The surface covered by the nanobody (VHH) studied here is a helical face of an Hpt domain-containing protein from Erythrobacteraceae, where leucine, alanine and tyrosine side chains lie among charged ones. The structures and outcomes that follow are all model predictions, and none has been checked by experiment.

Target sequence: MRMLPRSLDTALATAVGPDPALHRELRDALLESVERQVDLLRQARGDAHWYTVSARIRGLAVSFMDEDLTTVADAALLSAPGEPVVIDELTRWIEQTREEPIPG

Starting nanobody: QVQLQESGGGLVQAGGSLRLSCAASGTTFSENSYGWYRQAPGKERELVAGILIGGKTLYADSVKSRFTISRDNAKNTVYLQMNSLKPEDTAVYYCAAIDYTPTISRYWGQGTQVTVSS

The predicted pose of the binder on its target:
């Protein structure tokens, strides 16, 4: 999976205007929050825990209007705990989001 | 609240086809994700196919290219077209829905039996 379209940068610019420092702060906050939830998901030991954490990830994705992350979270909600494809897709989202250039 | 009713199961010979239906009520159909799961005797329930809000579909490797999930928003119904059935596909098939409002909730149907004879 890859992030297409990359609407996160557009949504952040709309919310906070062209200030690069504030834009970077919000993107970093989303990234940190998602990383924490993915770590919990890797440790999930049952359907209820997996489902709860997947729902939190979806909530984050919707709040920041990230369609790619929303799609992966929706797949997680349908999947069995520990599904490697879901974990791999979330990990790729994190790596891709960390590597995206910040508009200037 | 959300109610799911499966139908279309039955006995079929290997190589045959069946179409399962899952009628949904008590929810805004088009704003949910849906999945078909199956559970064979002595095995854990597994996801067979899923369809997300945006229309993206997911399939288990064991059924890829043989099964097709789809939905008809006008009929509030999710379908599973099952072709080239094998005895290994014998299971109770369950429909599930993820309803996102007001909170994210998962609902299950009662199941429909599919038996594939050799």
């Amino acid at each position: 999976m890859r992030m297409l379209p990359r609407s996160l940068d557009t949504a952040l610019a709309t919310a906070v205007g062209p200030d690069p420092a504030l834009h970077r702060e919000l993107r970093d906050a989303l990234l940190e929050s998602v990383e924490r939830q993915v770590d919990l998901l890797r440790q999930a030991r049952g359907d209820a825990h997996w489902y709860t954490v997947s729902a939190r990830i979806r909530g984050l994705a919707v709040s920041f209007m990230d369609e790619d992350l929303t799609t992966v979270a929706d797949a997680a909600l349908l999947s069995a705990p520990g599904e490697p494809v879901v974990i791999d897709e979330l990990t790729r989202w994190i790596e891709q989001t960390r590597e995206e250039p910040i508009p200037g | 609240q959300v109610q799911l009713q499966e139908s279309g199961g039955g006995l079929v010979q290997a190589g045959g086809s069946l179409r399962l239906s899952c009628a949904a009520s008590g929810t805004t159909f088009s704003e949910n994700s849906y999945g078909w799961y199956r559970q064979a005797p002595g095995k854990e329930r597994e996801l067979v196919a899923g369809i997300l809000i945006g229309g993206k579909t997911l399939y288990a490797d064991s059924v890829k290219s043989r099964f097709t999930i789809s939905r008809d928003n006008a009929k509030n119904t999710v379908y599973l077209q099952m072709n080239s059935l094998k005895p290994e596909d014998t299971a109770v098939y369950y429909c599930a829905a993820i309803d996102y409002t007001p909170t994210i909730s998962r609902y299950w149907g009662q199941g429909t039996q599919v038996t594939v004879s050799s």

Residues are numbered sequentially along each chain, without an antibody numbering scheme. At the start, the binder's framework residues Y37 and L47 meet target L78. In CDR2, L52 lies against target T71, D74 and A75, and L58 against A75. CDR3, through I98, Y100 and I104 to R106, covers target D47, Y51, A55, R58, D74, L77 and L78.

Each candidate carries one swap in the binder and is compared with the reference, the best design up to that point.

## Candidate 1: S105F

The CDR3 swap S105F is predicted to be neutral. Serine and phenylalanine both hydrogen-bond to target Y51 through their backbone, which probably explains why the side chain matters little. Binder L52 loses its contact with target T71 at no evident cost, and the starting design remains the reference.

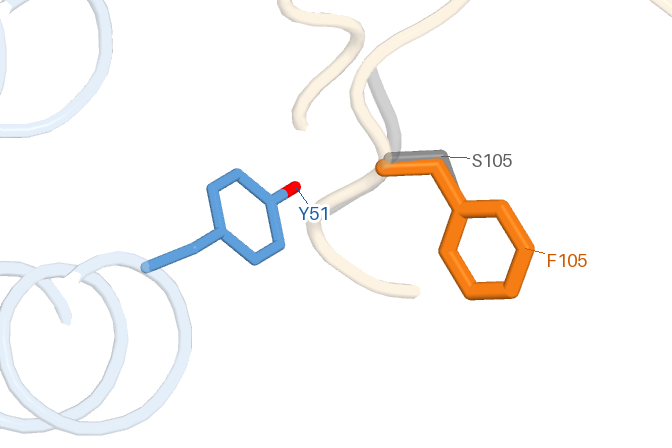
S105F beside target Y51, with the old side chain in gray, the new one in orange and target residues in blue. These views use one predicted model apiece and draw its polar contacts as dashes; the discussion ignores those that don't recur across predictions.

## Candidate 2: Y100Q

With Y100Q in CDR3, the nanobody is expected to be a much weaker binder. The tyrosine rests against target R58 and D74 and hydrogen-bonds to D74, whereas the glutamine variant cannot be placed reliably on the target. Glutamine can donate hydrogen bonds too, but may be a poor substitute for a broad, rigid ring.

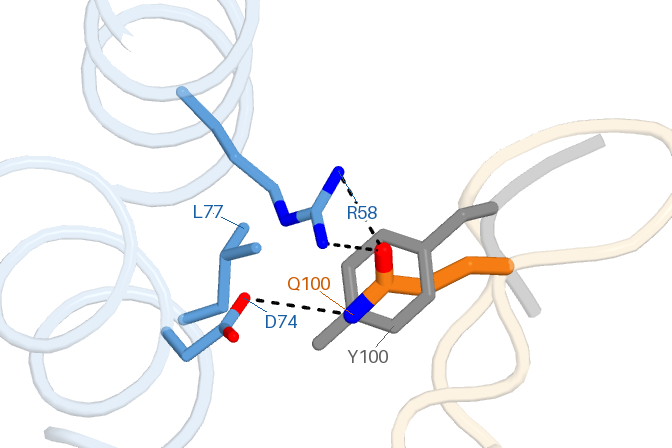
Y100Q with target R58, D74 and L77.

## Candidate 3: S33I

S33I, in CDR1, is predicted to be neutral. The serine only grazes target D74 and L78, while isoleucine presses against both, and binder K56 gains contact with target T71. However, binder I98 loses target L78, and Y100 no longer packs against target D74. The gains and losses may cancel, and the swap is not kept.

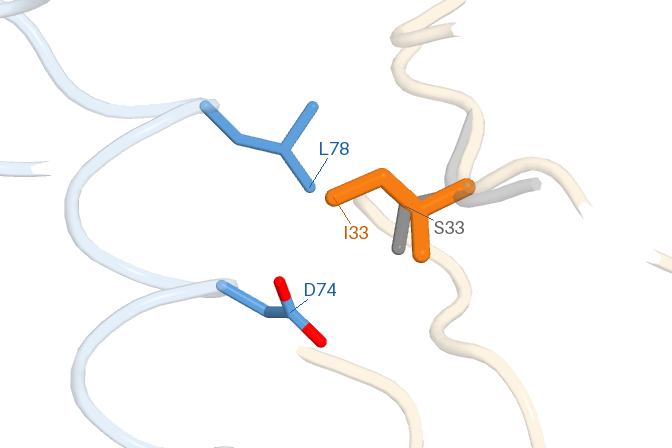
S33I with target D74 and L78.

## Candidate 4: G50E

The CDR2 swap G50E is predicted to be strongly deleterious. Glycine just brushes target L78, and with glutamate no dependable binding arrangement emerges. A likely reason is that a long, charged side chain fits poorly in the small space beside this hydrophobic residue.

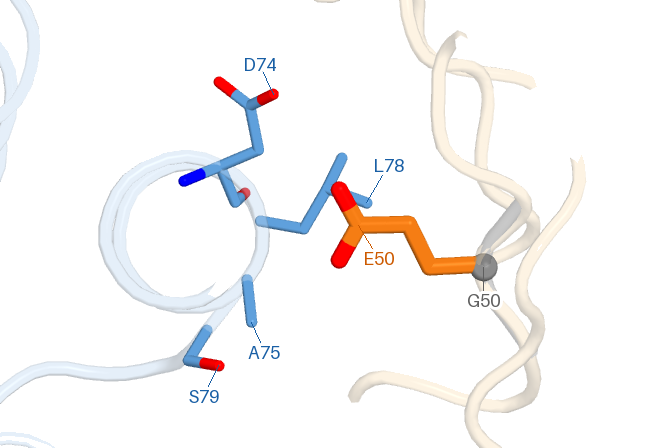
G50E, laid onto the earlier design's pose, with target D74, A75, L78 and S79.

## Candidate 5: I98K

I98K, in CDR3, is expected to give a far weaker binder. Isoleucine nestles against target L77 and L78, while the lysine variant's position on the target is uncertain. Burying a charge against these leucines would be costly, as it would lose its surrounding water without compensation.

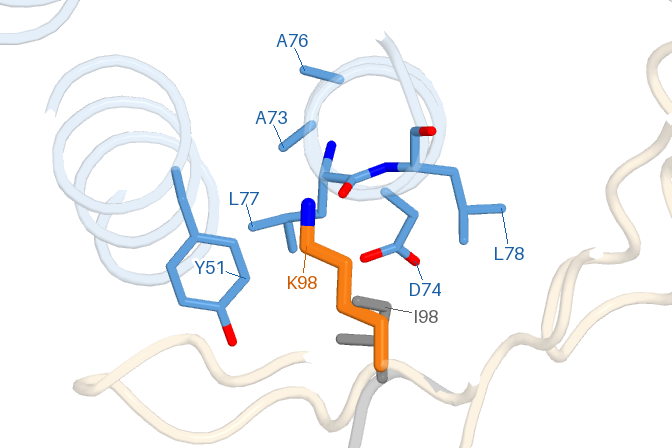
I98K, laid onto the earlier design's pose, with target Y51, A73, D74, A76, L77 and L78.

## Candidate 6: T57L

T57L, in CDR2, is predicted to be beneficial, and this candidate becomes the reference. Neither threonine nor leucine touches the target consistently. Nearby, binder L52 gains contact with target L78 and gives up T71. An indirect adjustment of the loop is possible, though the contacts do not establish the cause.

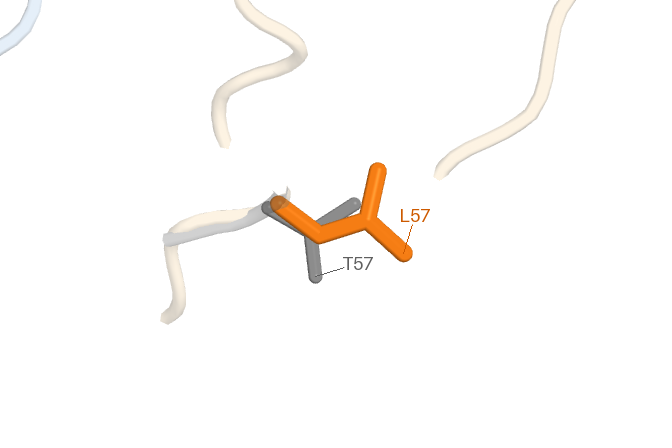
T57L, with no target residue close enough to be drawn.

## Candidate 7: I53V

Adding I53V in CDR2 is expected to make a stronger binder, so it joins T57L in the reference. Valine is one carbon smaller than isoleucine, and both only skim target R58 and D74. These unchanged contacts leave the gain unexplained.

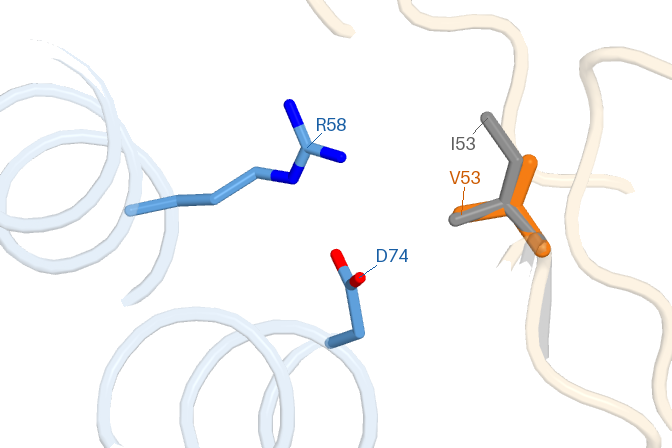
I53V with target R58 and D74.

## Candidate 8: Y100L

Y100L is predicted to be neutral and is not adopted. The nanobody takes a different pose, in which leucine lies against target E83 and V85, in place of the tyrosine's contacts with R58 and D74. The result therefore does not show that leucine can do the tyrosine's job at the original site.

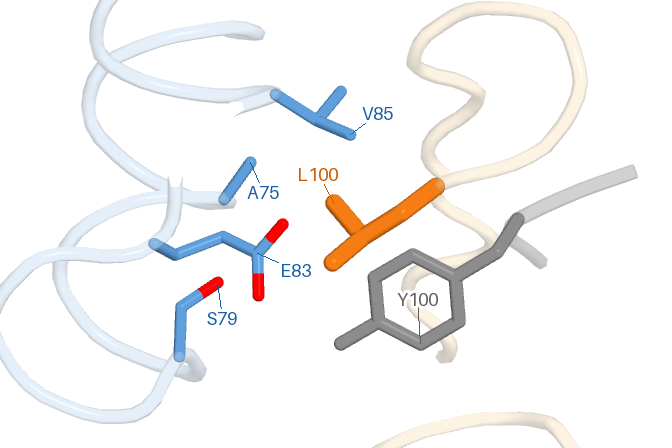
Y100L with target A75, S79, E83 and V85, the old binder laid onto the new pose.

## Candidate 9: T103E

For T103E in CDR3, the predicted effect is again neutral, leaving the reference unchanged. Neither side chain makes lasting contact with the target, so the new charge probably stays in solvent. Binder L52 regains target T71 without apparent benefit.

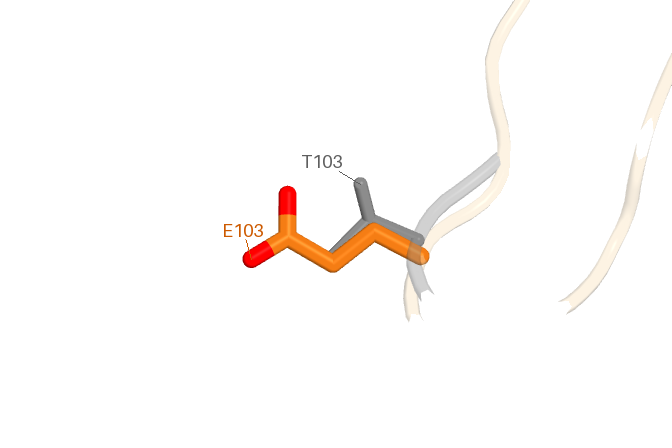
T103E, with no target residue near enough to be shown.

## Candidate 10: L58Y

The CDR2 swap L58Y is expected to yield a much weaker binder. Tyrosine sits against target A75 just as leucine does, so no lost contact accounts for the drop. The larger, polar-tipped ring may suit this small nonpolar spot less well.

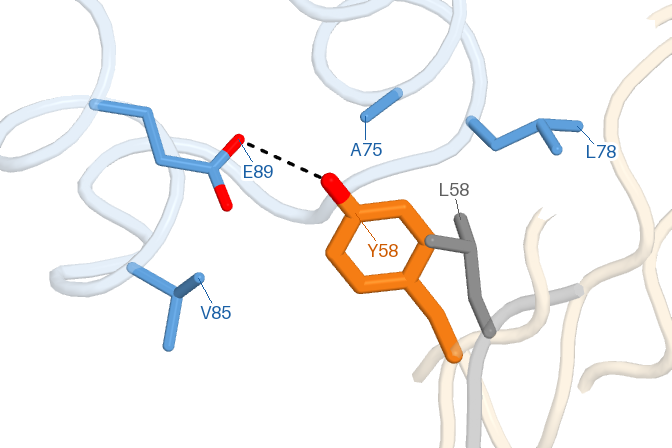
L58Y with target A75, L78, V85 and E89.

## Candidate 11: Y100S

Y100S is predicted to be highly deleterious. Serine scarcely reaches target R58 and D74, and the hydrogen bond to D74 disappears. A hydroxyl alone is apparently insufficient without the ring that extends its reach and supplies packing surface.

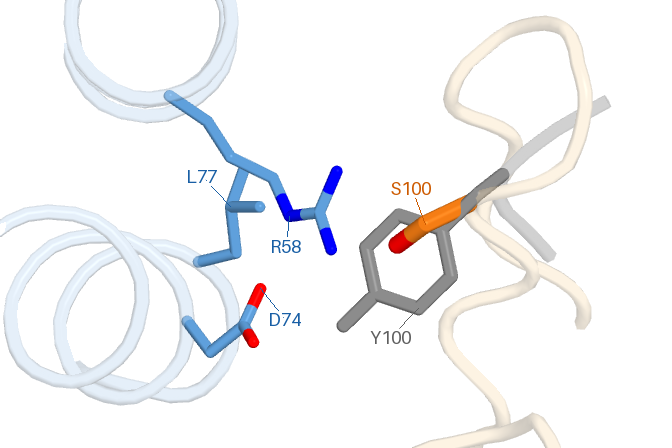
Y100S with target R58, D74 and L77.

## Candidate 12: L58K

With L58K, a far weaker binder is expected. Lysine keeps the contact with target A75, so again the contacts offer no direct explanation. Taken with L58Y, the result suggests that this position prefers a compact, nonpolar side chain to a longer one with a polar end.

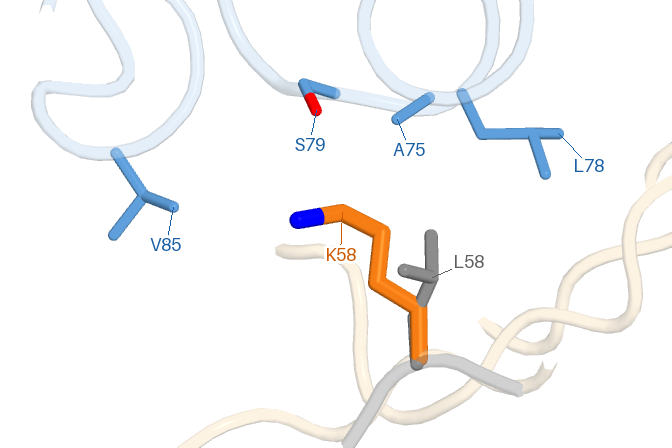
L58K with target A75, L78, S79 and V85.

## Candidate 13: I98R

I98R is predicted to be severely deleterious. The isoleucine's fit against target L77 and L78 gives way to a complex with no well-defined arrangement. As with lysine, a long, charged side chain seems mismatched to the leucine patch.

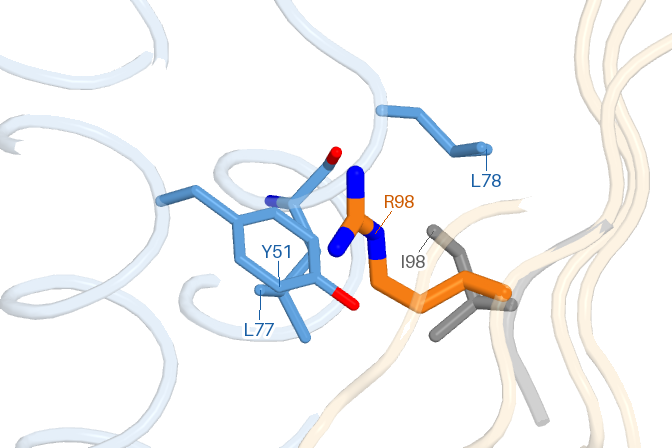
I98R, laid onto the earlier design's pose, with target Y51, L77 and L78.

## Candidate 14: I98Y

The I98Y variant is also expected to be a much weaker binder. The pose changes, and tyrosine meets target D74, A75 and L78, leaving L77 behind. Since tyrosine is uncharged, charge alone cannot explain the losses at position 98; the size and aliphatic shape of isoleucine probably matter too.

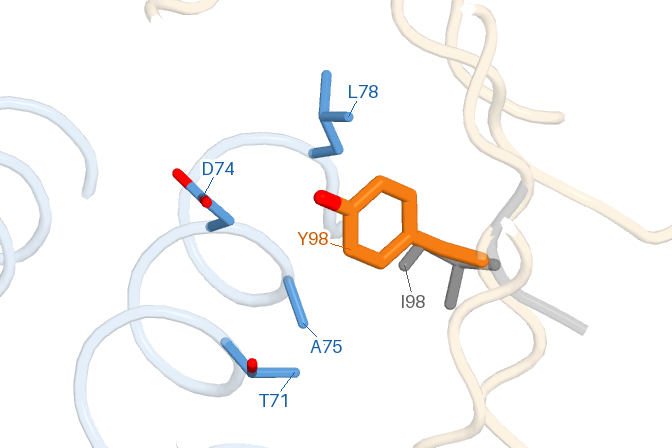
I98Y with target T71, D74, A75 and L78, the old binder laid onto the new pose.

## Candidate 15: Y100Q

Y100Q, now made in the reference carrying T57L and I53V, is again predicted to be strongly deleterious. Without the tyrosine's contacts to target R58 and D74, the nanobody's placement is once more unreliable. The CDR2 swaps evidently do not compensate.

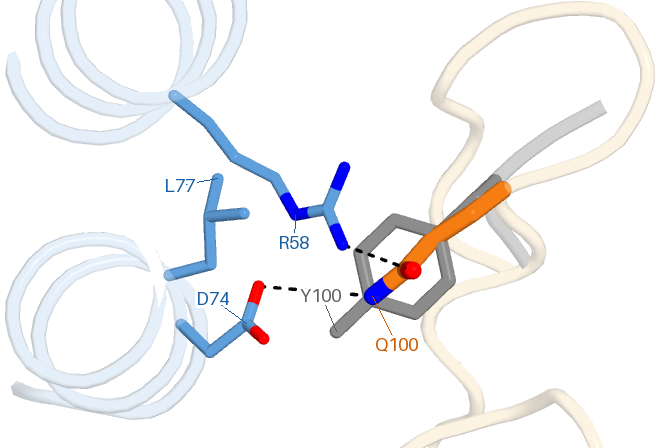
Y100Q with target R58, D74 and L77.

## Candidate 16: Y100N

Y100N is expected to produce a far weaker binder. No trustworthy pose emerges for this variant either. Asparagine is shorter than glutamine, and its amide seems no better able to replace the ring against target R58 and the hydrogen bond to D74.

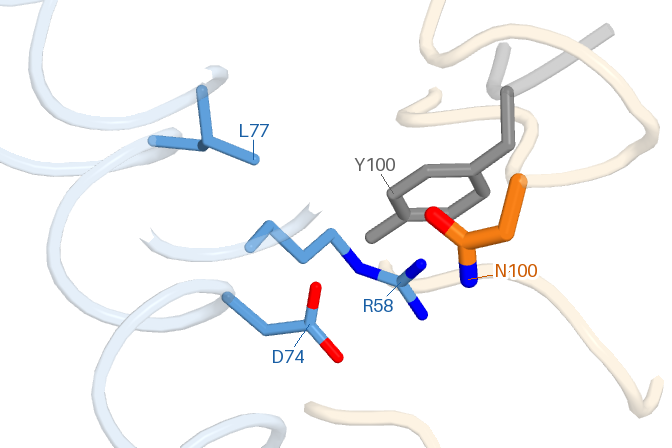
Y100N with target R58, D74 and L77.

## Candidate 17: G54N

The CDR2 swap G54N is predicted to be beneficial and is carried into the reference. Glycine has no persistent contact with the target, whereas asparagine hydrogen-bonds to target T71. A small polar side chain suits the threonine, and this added bond plausibly accounts for the gain.

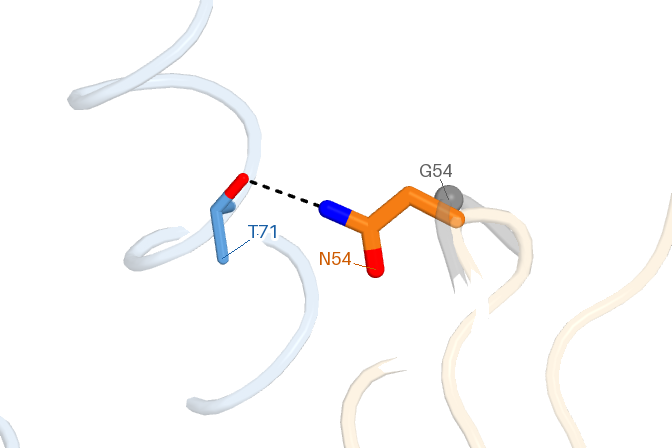
G54N beside target T71.

## Candidate 18: Y100M

With Y100M, the nanobody is expected to be a weaker binder. Methionine still lies against target R58 but loses both the packing and the hydrogen bond with D74, and binder Y37 stops packing against target L78. Retaining R58 may be why the predicted penalty is milder than with glutamine, serine or asparagine.

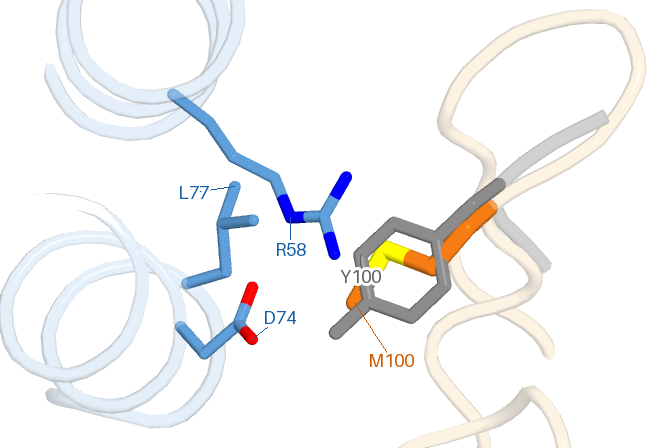
Y100M with target R58, D74 and L77.

## Candidate 19: I104Q

I104Q, in CDR3, is predicted to be neutral and is not retained. In the reference, isoleucine touches target A55, R58 and L77. Glutamine keeps only A55 of these, but its backbone hydrogen-bonds to target Y51, and binder I98 also comes to rest against Y51. The new interactions may offset the lost packing.

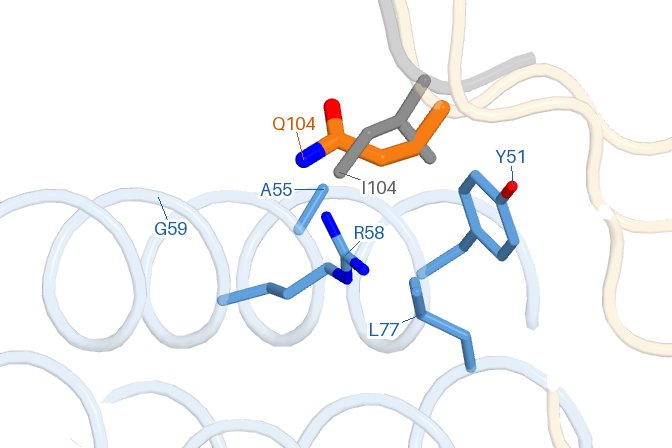
I104Q with target Y51, A55, R58, G59 and L77.

## What the target favors

The best design overall is candidate 17, which combines I53V, G54N and T57L, all in CDR2. It is expected to be a much stronger binder than the starting nanobody, and its interface is modelled with confidence.

Final nanobody: QVQLQESGGGLVQAGGSLRLSCAASGTTFSENSYGWYRQAPGKERELVAGILVNGKLLYADSVKSRFTISRDNAKNTVYLQMNSLKPEDTAVYYCAAIDYTPTISRYWGQGTQVTVSS

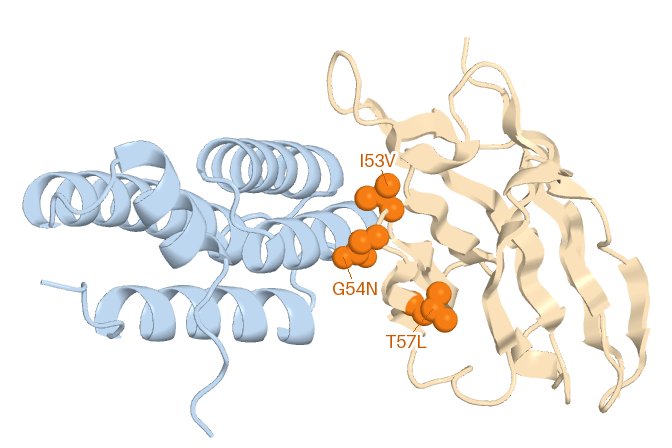
The final complex, with the target in pale blue, the binder in pale orange and the side chains that differ from the start as orange spheres.

The predictions favor compact aliphatic side chains over the target's hydrophobic patch: binder I98 against L77 and L78, and binder L58 against A75. Binder Y37, L47 and L52 complete this cover, with Y37 also hydrogen-bonding to the backbone of target L78, although these residues are never swapped.

Around the patch, the predictions favor tyrosine at binder position 100, spanning target R58 and D74 and hydrogen-bonding to D74, and asparagine at 54, hydrogen-bonding to target T71. Binder R106, also never varied, forms a salt bridge with target D47 and engages Y51. Valine at 53 and leucine at 57 are preferred for reasons that remain unclear, while positions 33, 103, 104 and 105 tolerate the swaps tried.

The changes predicted to be worth avoiding are charged or aromatic replacements at 58 and 98, glutamate in place of G50, and loss of the tyrosine at 100, where only leucine breaks even, and only in a different pose.